The target is a bacterial PspA/IM30 family protein.

Target sequence: MSDLDKMRKKVRKLQLRAAIAKMALQDLVEGLPGKWADIQEVAEKTQAVNAELDVAKRELASMKNLG

Starting antibody Fv, with each chain numbered sequentially: VH: EVQLVESGGGLVQPGGSLRLSCAASGFTFSDYFMNWVRQAPGKGLEWVGEIRNKAKSYTTHYAESVKGRFTISRDDSKNSLYLQMNSLKTEDTAVYYCARDFNVGPPVDGYGYGENPWGQGTTVTVSS VL: DIVMTQTPLSLSVTPGQPASISCKSSQSVERAGFITYLNWVLQKPGQSPQRLIYEADMQSSGVPDRFSGSGSGTDFTLKISRVEAEDVGVYYCMQSLKNGTFGQGTKLEIK

The predicted pose of the binder on its target:
Amino acid sequence: MSDLDKMRKKVRKLQLRAAIAKMALQDLVEGLPGKWADIQEVAEKTQAVNAELDVAKRELASMKNLG
Amino acid sequence: EVQLVESGGGLVQPGGSLRLSCAASGFTFSDYFMNWVRQAPGKGLEWVGEIRNKAKSYTTHYAESVKGRFTISRDDSKNSLYLQMNSLKTEDTAVYYCARDFNVGPPVDGYGYGENPWGQGTTVTVSS
Amino acid sequence: DIVMTQTPLSLSVTPGQPASISCKSSQSVERAGFITYLNWVLQKPGQSPQRLIYEADMQSSGVPDRFSGSGSGTDFTLKISRVEAEDVGVYYCMQSLKNGTFGQGTKLEIK
């Protein structure tokens, strides 16, 4: 598998994880106030996966531009 | 380059005390939770404890086997992590590693997505 | 404490063949339906440990793509699609949800 194909796979995996995180954040909001104790963990993880996705997208774009 | 370097290991008698240090460089130490992990001769890895960052009020957690005897602390201005070990027992004999946070958090310095750096270890021997 | 149980504890593999290691936790290491606090760590002979996989299936930086993780809840698997001589060492699963715990380790050898 080429380095470019590996990065494409990573971006797709992170896009899926980011979508799942978004759904979890939406479910959390609908579960308030009862789920208040989960706010920080879900928010931090949602931020982390989206930041990771952003880095991966930039790296993929850089690899395409070198070609 | 990210580096963690443990020091302070040595030979100590049962009931004695020892203080380990871990010097960090190459990343923003103050942003990360830090861990101590040990490995007894010929055995597997055993988590010892963690200390969180300032945003989490420097909260500490310990394995039951060391709770009440070991204290983890940090000095963010010196990029240093510490393990104070009191009332040492022969079963505390191990190589002690410091390791950065096992959980992925927001990137703060361009490192850390998927990385979990470990030091080289420092040896503690508790023997009569 | 969350107990992590690995099988097998020892594995002897012909170079180029696949390998699989199972890890089971005594309780779920998943939170909020998507956060999985499961790591795979390798300790090569004479070396410090290094993380291979985080969040059950994400490869750490610089880890060859022949290493893959899968699983959810309490059941996790590490797979090596084609074992190489450099893969020799002890593999640990480790949960980081609560107070960290390692499995017993799986020693991988080349036969």
């Amino acid at each position: 598998m080429s380095d470019l194909d590996k990065m494409r796979k990573k971006v797709r995996k992170l896009q899926l994880r980011a979508a799942i995180a978004k759904m979890a954040l939406q479910d959390l909001v609908e579960g308030l106030p009862g789920k208040w104790a989960d706010i920080q963990e879900v928010a931090e993880k949602t931020q982390a996966v989206n930041a990771e996705l952003d880095v991966a997208k930039r790296e993929l774009a850089s690899m395409k531009n070198l070609g | 380059e990210v580096q963690l370097v443990e020091s302070g290991g040595g030979l100590v008698q049962p009931g004695g005390s020892l203080r380990l240090s871990c010097a960090a460089s190459g990343f923003t130490f103050s942003d990360y939770f830090m861990n101590w992990v040990r490995q007894a001769p010929g055995k597997g890895l055993e988590w010892v404890g963690e200390i969180r960052n300032k945003a989490k009020s420097y909260t500490t957690h310990y394995a039951e086997s060391v709770k009440g005897r070991f204290t983890i602390s940090r000095d963010d201005s010196k990029n240093s992590l510490y393990l104070q070990m009191n009332s040492l027992k022969t079963e505390d004999t191990a190589v002690y590693y410091c390791a950065r946070d096992f959980n992925v958090g927001p990137p703060v310095d361009g490192y850390g997505y998927g990385e979990n750096p470990w030091g080289q270890g420092t040896t503690v021997t508790v023997s009569s | 404490d969350i107990v992590m149980t690995q099988t097998p504890l020892s594995l002897s593999v012909t170079p180029g063949q696949p390998a699989s290691i199972s890890c089971k936790s005594s309780q779920s290491v998943e939170r909020a339906g998507f956060i999985t606090y499961l790591n795979w760590v390798l300790q090569k002979p004479g070396q410090s440990p290094q993380r291979l996989i985080y969040e059950a299936d994400m490869q750490s930086s610089g880890v060859p793509d022949r290493f893959s993780g899968s699983g959810s809840g309490t059941d996790f698997t590490l797979k090596i699609s084609r074992v190489e001589a450099e893969d020799v060492g002890v593999y640990y699963c480790m949960q980081s949800l609560k107070n960290g715990t390692f499995g017993q380790g799986t020693k991988l050898e080349i036969k």

All structures and binding outcomes here are computed predictions, and none has been measured.

## Candidate 1

According to the structural model, heavy-chain G114D together with light-chain M58F increases binding. In CDR-H3, aspartate replaces a glycine that has no stable contact and forms a salt bridge with target K10. In CDR-L2, phenylalanine lies against target K13, L14 and R17, as methionine did; long basic side chains offer a ring plenty of hydrocarbon surface. Light-chain F34 also gains contact with target T46, while light-chain E55 loses its salt bridge to target K45. Either swap could supply the benefit, and both enter the running best.

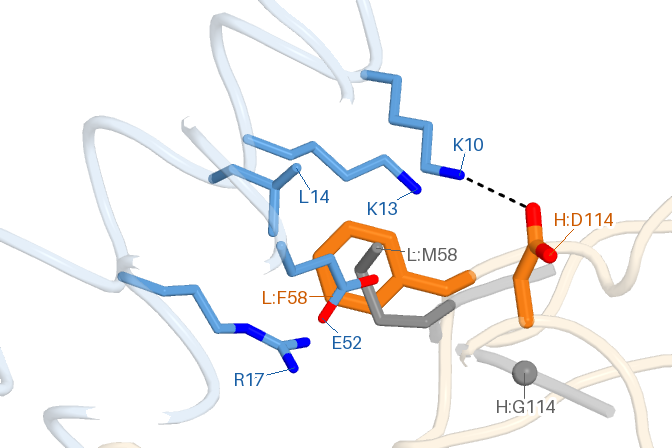
Light-chain M58F and heavy-chain G114D near target K10, K13, L14 and R17, with old side chains gray, new ones orange and target residues blue. Here and below, any dashes link polar atoms that lie close in one sampled model; only those that persist from model to model count as bonds in the text.

## Candidate 2

Versus the running best, the variant with heavy-chain V104N and Y111G is probably a much weaker binder. Valine's backbone hydrogen bond with target K45 gives way to a glancing contact, and light-chain F34 slips off target T46. Neither residue at heavy-chain 111 holds the target steadily. The lost contacts may explain the setback, and the pair is set aside.

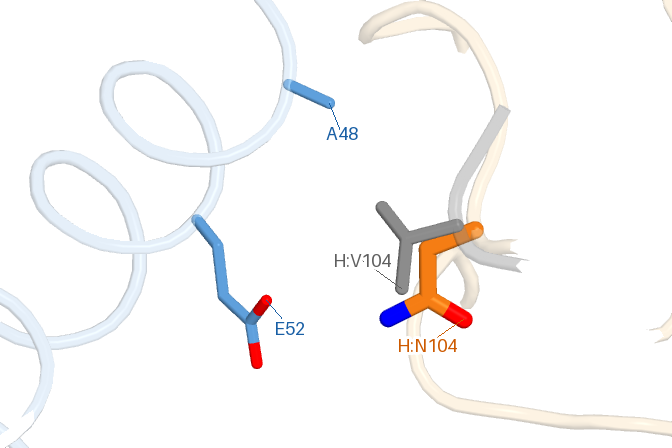
Heavy-chain V104N with target A48 and E52.

## Candidate 3

The binder bearing heavy-chain N103S and Y113R and light-chain T36I is predicted to engage the target more tightly than the running best does. Where tyrosine rested against target E52 and V55, arginine both packs against E52 and pairs with its negative charge. Isoleucine in CDR-L1 adds a contact with target R17 that threonine lacked, while serine gives up asparagine's faint touch on target K45. The new salt bridge is a plausible contributor, though its effect is not isolated. All three swaps are kept.

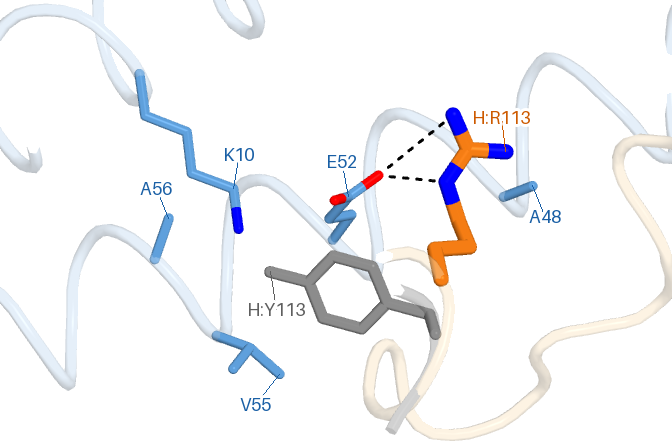
Heavy-chain Y113R with target A48, E52 and V55.

## Candidate 4

In the model, combining heavy-chain D109L with light-chain I36T decreases binding. Heavy-chain 109 stays peripheral, brushing target A51 instead of V55. The return to threonine removes the packing against target R17, which may be the costlier change. Neither swap is kept.

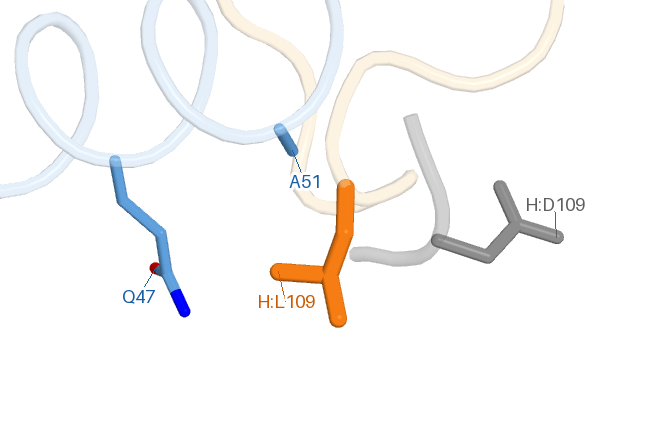
Heavy-chain D109L with target Q47 and A51.

## Candidate 5

The variant with heavy-chain G105Y and light-chain E55W is predicted to be far weaker than the running best. It cannot be placed reliably on the target, so only the old contacts offer clues. Glutamate made a salt bridge and a backbone hydrogen bond with target R17, and tryptophan cannot supply its charge. Glycine skimmed target K45 and A48, where tyrosine may lack room. Both swaps are dropped.

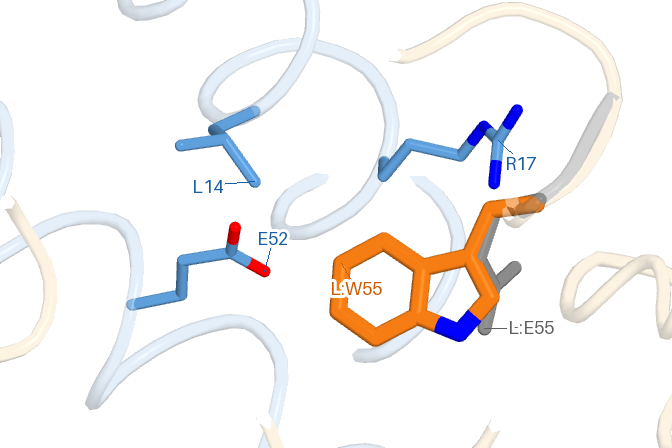
Light-chain E55W, laid onto the earlier design's pose, with target L14, R17 and E52.

## Candidate 6

Heavy-chain V104N and Y111G return, and this time the binder is expected to hold the target more tightly than the running best does. Asparagine only grazes target K45, where valine offered packing and a backbone hydrogen bond. Glycine likewise surrenders most of tyrosine's contact with target V55. These thinner contacts do not explain the gain. The contrast with candidate 2 suggests that the pair's effect depends on the swaps acquired in candidate 3. Both are carried forward.

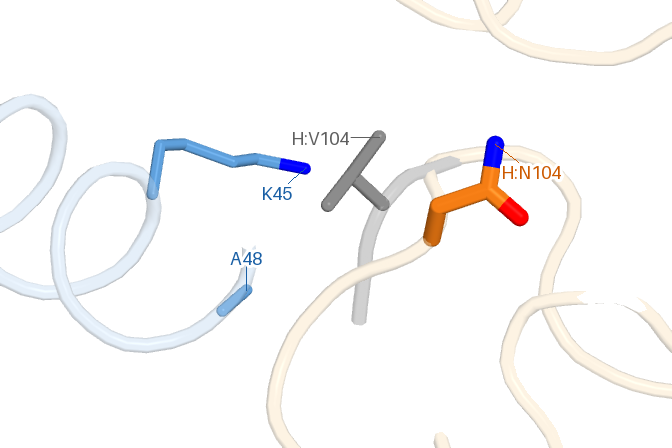
Heavy-chain V104N with target K45 and A48.

## Candidate 7

Heavy-chain G111V with light-chain A32V and I35H sharply decreases modelled binding. Light-chain V32 presses against target E41, V42 and K45, whereas alanine made only marginal contacts. Histidine hydrogen-bonds to the backbone of target K45 but loses isoleucine's packing with E41, and heavy-chain V111 finds no steady partner.

The neighbours change too. Light-chain R31 loses its salt bridge to target D38 and its packing with E41, and light-chain Y37 redirects its hydrogen bond from target E41 to K45. The new contacts seem to displace more valuable ones, and the swaps are discarded.

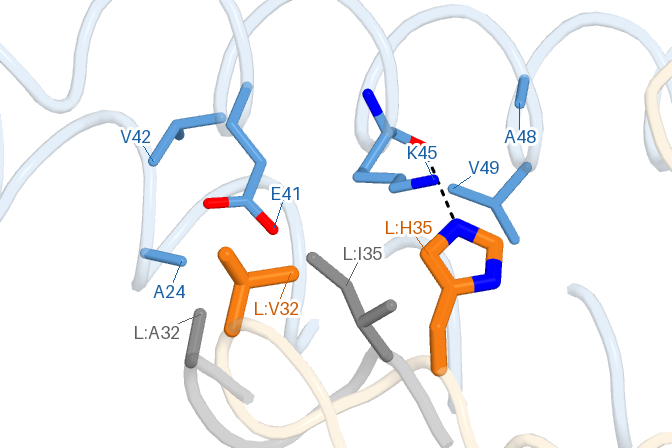
Light-chain A32V and I35H with target E41, V42 and K45.

## Candidate 8

Against the running best, the light-chain F34Y and I36L variant is probably much the weaker binder. Tyrosine still covers target I20, A21 and A24, but lacks phenylalanine's packing with K45 and T46 and its backbone hydrogen bond with R17. The added hydroxyl may be hard to accommodate in this partly nonpolar site. Target R17 also loses its slight contact with light-chain 36 and its backbone hydrogen bond with light-chain E55, which regains a salt bridge to target K45. The running best stands.

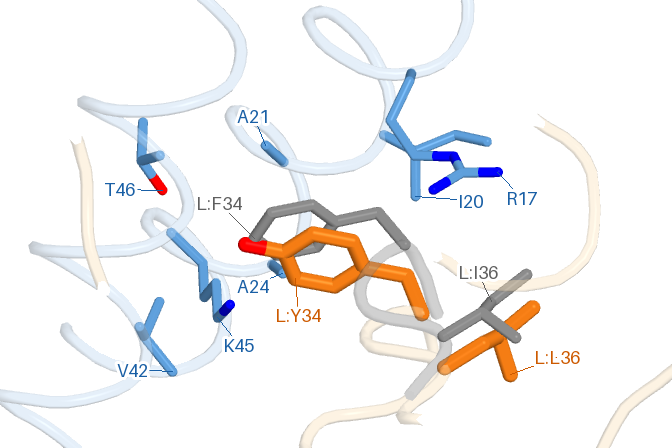
Light-chain F34Y and I36L with target R17, I20, A21, A24, K45 and T46.

## Candidate 9

With light-chain I35L, D57I and F58M, the binder is predicted to engage far less tightly than the running best. Leucine and methionine retain their predecessors' partners. Isoleucine keeps the backbone hydrogen bond with target K13, but can only lean on target R17, whose charge aspartate complemented. Light-chain E55 loses its backbone hydrogen bond with that arginine, and light-chain F34 loses target T46. Any of these losses could matter, and no swap is retained.

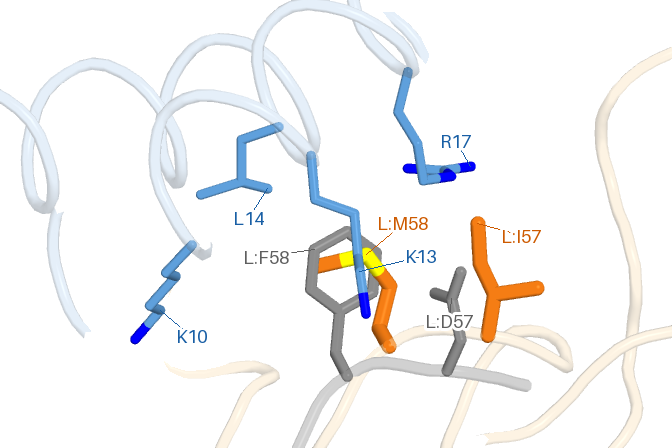
Light-chain F58M and D57I with target K10, K13, L14 and R17.

## Candidate 10

According to the model, light-chain R31H plus F58M greatly decreases binding. Arginine formed salt bridges with target D38 and E41; histidine, shorter and mostly neutral, manages a hydrogen bond to D38 and packing with E41. Methionine adds target K10 to its neighbours, but light-chain F34 leaves target T46 and heavy-chain R113 loses its salt bridge to target E52. Poorer charge pairing probably contributes, and both swaps are rejected.

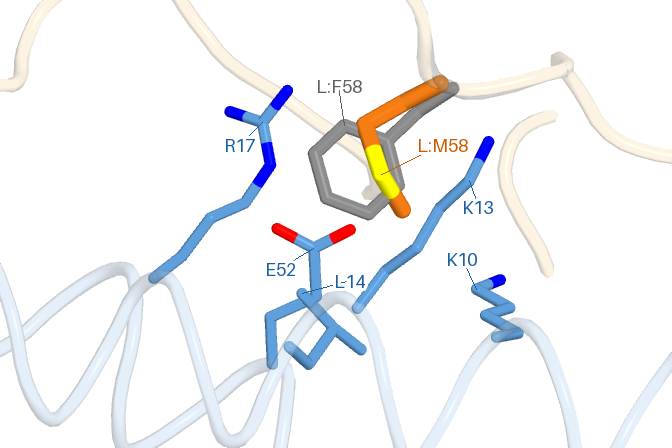
Light-chain F58M with target K10, K13, L14 and R17.

## Candidate 11

The variant carrying heavy-chain N104E and light-chain I36W is expected to bind far more weakly than the running best. The original residues only brushed target K45 and R17, respectively. No dependable pose emerges for the variant, so contacts cannot show whether the added charge or the added bulk is responsible. Neither swap goes forward.

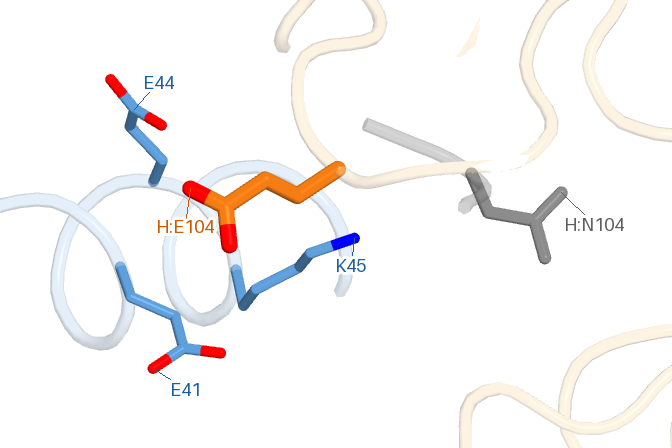
Heavy-chain N104E, laid onto the earlier design's pose, with target E41, E44 and K45.

## Candidate 12

The binder bearing heavy-chain S103D and R113H and light-chain F34Y has a much looser predicted grip than the running best. Aspartate loses the backbone hydrogen bond that serine now makes with target K45. Histidine stays against target E52 but exchanges the salt bridge for a hydrogen bond. Tyrosine again keeps only target I20, A21 and A24, and light-chain I35 loses target E41. With several plausible causes, none can be singled out, and all three swaps are dropped.

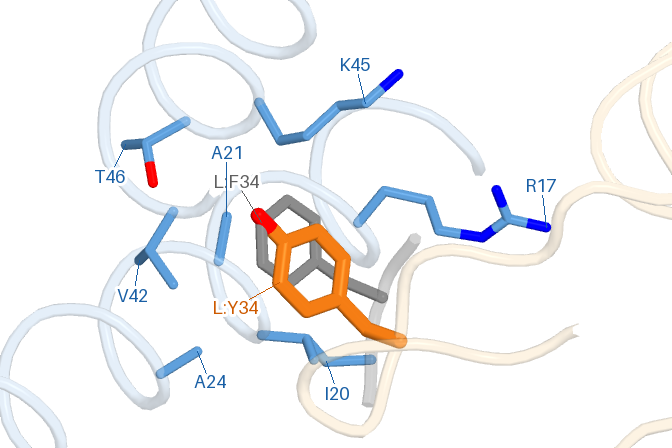
Light-chain F34Y with target I20, A21, A24, K45 and T46.

## Candidate 13

Heavy-chain N104W and R113W with light-chain D57F greatly reduce computed binding. The whole pose shifts. Heavy-chain W104 makes fuller contact with target K45, but heavy-chain W113 leaves target A48 and E52 for R17, and light-chain F57 loses aspartate's hold on target K13 and R17. Heavy-chain D114 switches from target K10 to K13, while light-chain F34 trades target I20 and A21 for M23. Aromatic bulk appears a poor substitute for the original charge pairs, and the running best is unchanged.

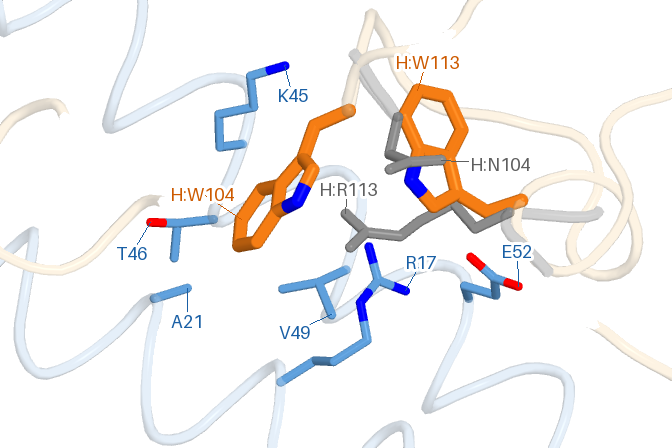
Heavy-chain R113W and N104W, with the old binder laid onto the new pose, near target R17, K45 and E52.

## Candidate 14

Versus the running best, the heavy-chain G105A and light-chain F34I variant is probably a far weaker binder. Alanine merely moves a faint contact from target K45 to A48. Isoleucine retains target A21 and A24 but loses R17, I20, K45 and T46. Hydrophobicity alone may not suffice here, since a branched side chain lacks the span of a ring. Neither swap is kept.

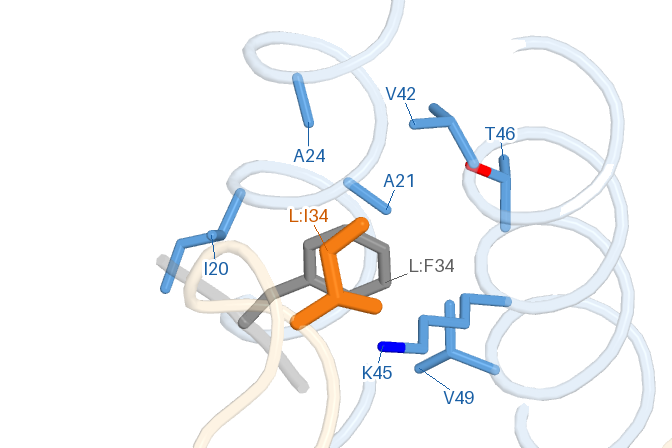
Light-chain F34I with target I20, A21, A24, K45 and T46.

## Candidate 15

With heavy-chain G111D and light-chain F58M, the binder is modelled as engaging far less tightly than the running best. Aspartate loses glycine's marginal contact with target V55. Methionine keeps the ring's partners and adds target K10, and heavy-chain K56 gains a hydrogen bond to target Q40. These changes hardly explain so large a drop, although light-chain F34 once more loses target T46. Both swaps are discarded.

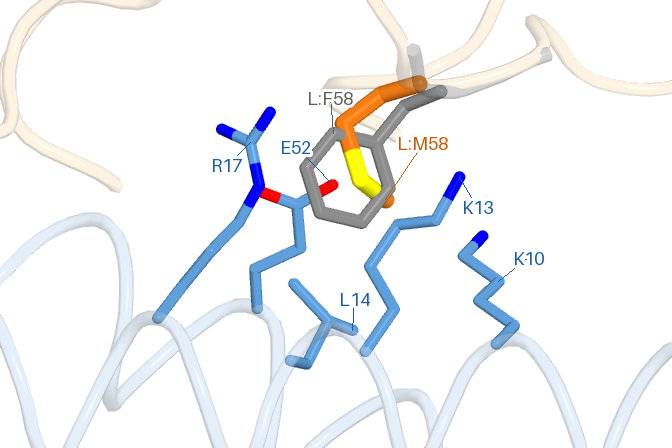
Light-chain F58M beside target K10, K13, L14 and R17.

## Candidate 16

In the structural model, heavy-chain R113G with light-chain I36T and F58M strongly decreases binding. Glycine has no side chain to replace arginine's packing with target A48 and E52 or its salt bridge to E52. Threonine loses a slight contact with target R17. Methionine retains target K13, L14 and R17, but light-chain F34 again parts from target T46. Several losses probably add up, and the swaps are rejected.

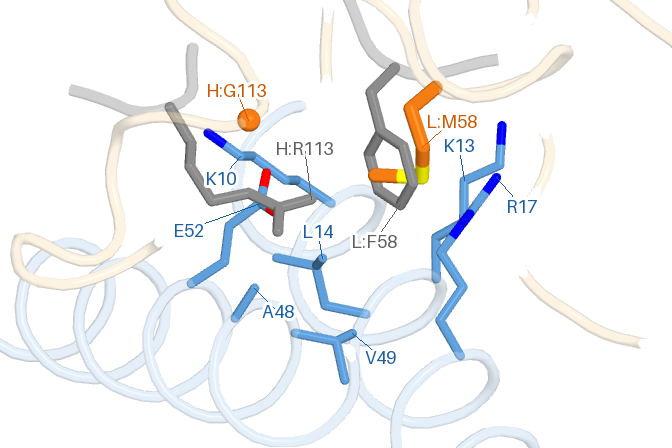
Light-chain F58M and heavy-chain R113G with target K13, L14, R17, A48 and E52.

## Candidate 17

The variant with heavy-chain K56F and light-chain F34L is predicted to be much weaker than the running best. Its placement is too uncertain to assign contacts. Phenylalanine in CDR-H2 cannot reproduce lysine's salt bridge to target E44, and leucine may underfill the space between target I20, A21, A24, K45 and T46. Neither swap is adopted.

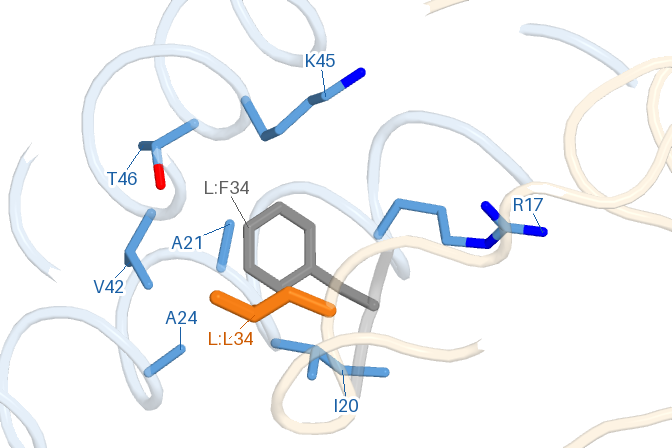
Light-chain F34L, laid onto the earlier design's pose, with target I20, A21, A24, K45 and T46.

## What the predictions favor

Candidate 6 is the overall best, with a confidently modelled interface and far better predicted binding than the start. It carries heavy-chain N103S, V104N, Y111G, Y113R and G114D, and light-chain T36I and M58F.

Final sequence: VH: EVQLVESGGGLVQPGGSLRLSCAASGFTFSDYFMNWVRQAPGKGLEWVGEIRNKAKSYTTHYAESVKGRFTISRDDSKNSLYLQMNSLKTEDTAVYYCARDFSNGPPVDGGGRDENPWGQGTTVTVSS VL: DIVMTQTPLSLSVTPGQPASISCKSSQSVERAGFIIYLNWVLQKPGQSPQRLIYEADFQSSGVPDRFSGSGSGTDFTLKISRVEAEDVGVYYCMQSLKNGTFGQGTKLEIK

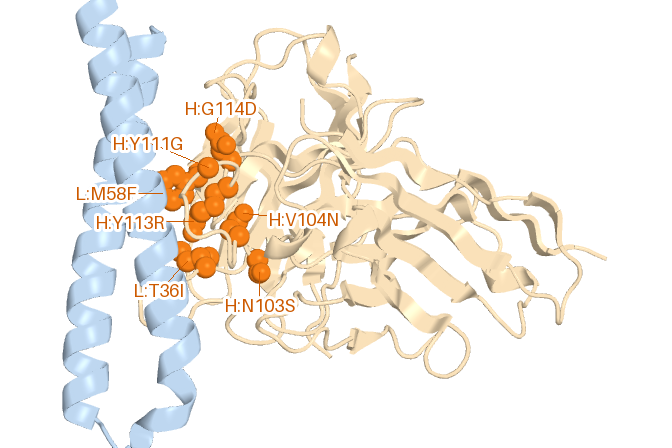
The whole final complex, with the target pale blue, the binder pale orange and side chains that differ from the start as orange spheres.

The predictions favor phenylalanine at light-chain 34, spanning from target I20, A21 and A24 to K45 and T46. They also favor it at light-chain 58, against target K13, L14 and R17. Every return to methionine there accompanies loss of the contact between light-chain F34 and target T46, suggesting that the two sites are coupled.

Around these rings, the favored side chains complement the target's charges. Light-chain E55 and D57 and heavy-chain D114 face the basic patch of target K10, K13 and R17. Light-chain R31 meets target D38 and E41, heavy-chain K56 meets target E44, and heavy-chain R113 meets target E52. Light-chain Y37 and Y54 add hydrogen bonds to target E41 and E52, respectively, while light-chain I35 packs against target E41 and K45.

The predictions argue against tyrosine or aliphatic residues at light-chain 34, crowding CDR-L1, and replacing salt-bridging residues with neutral or aromatic ones. Because the swaps come in groups, these preferences are inferences, and they may shift as neighbouring residues change.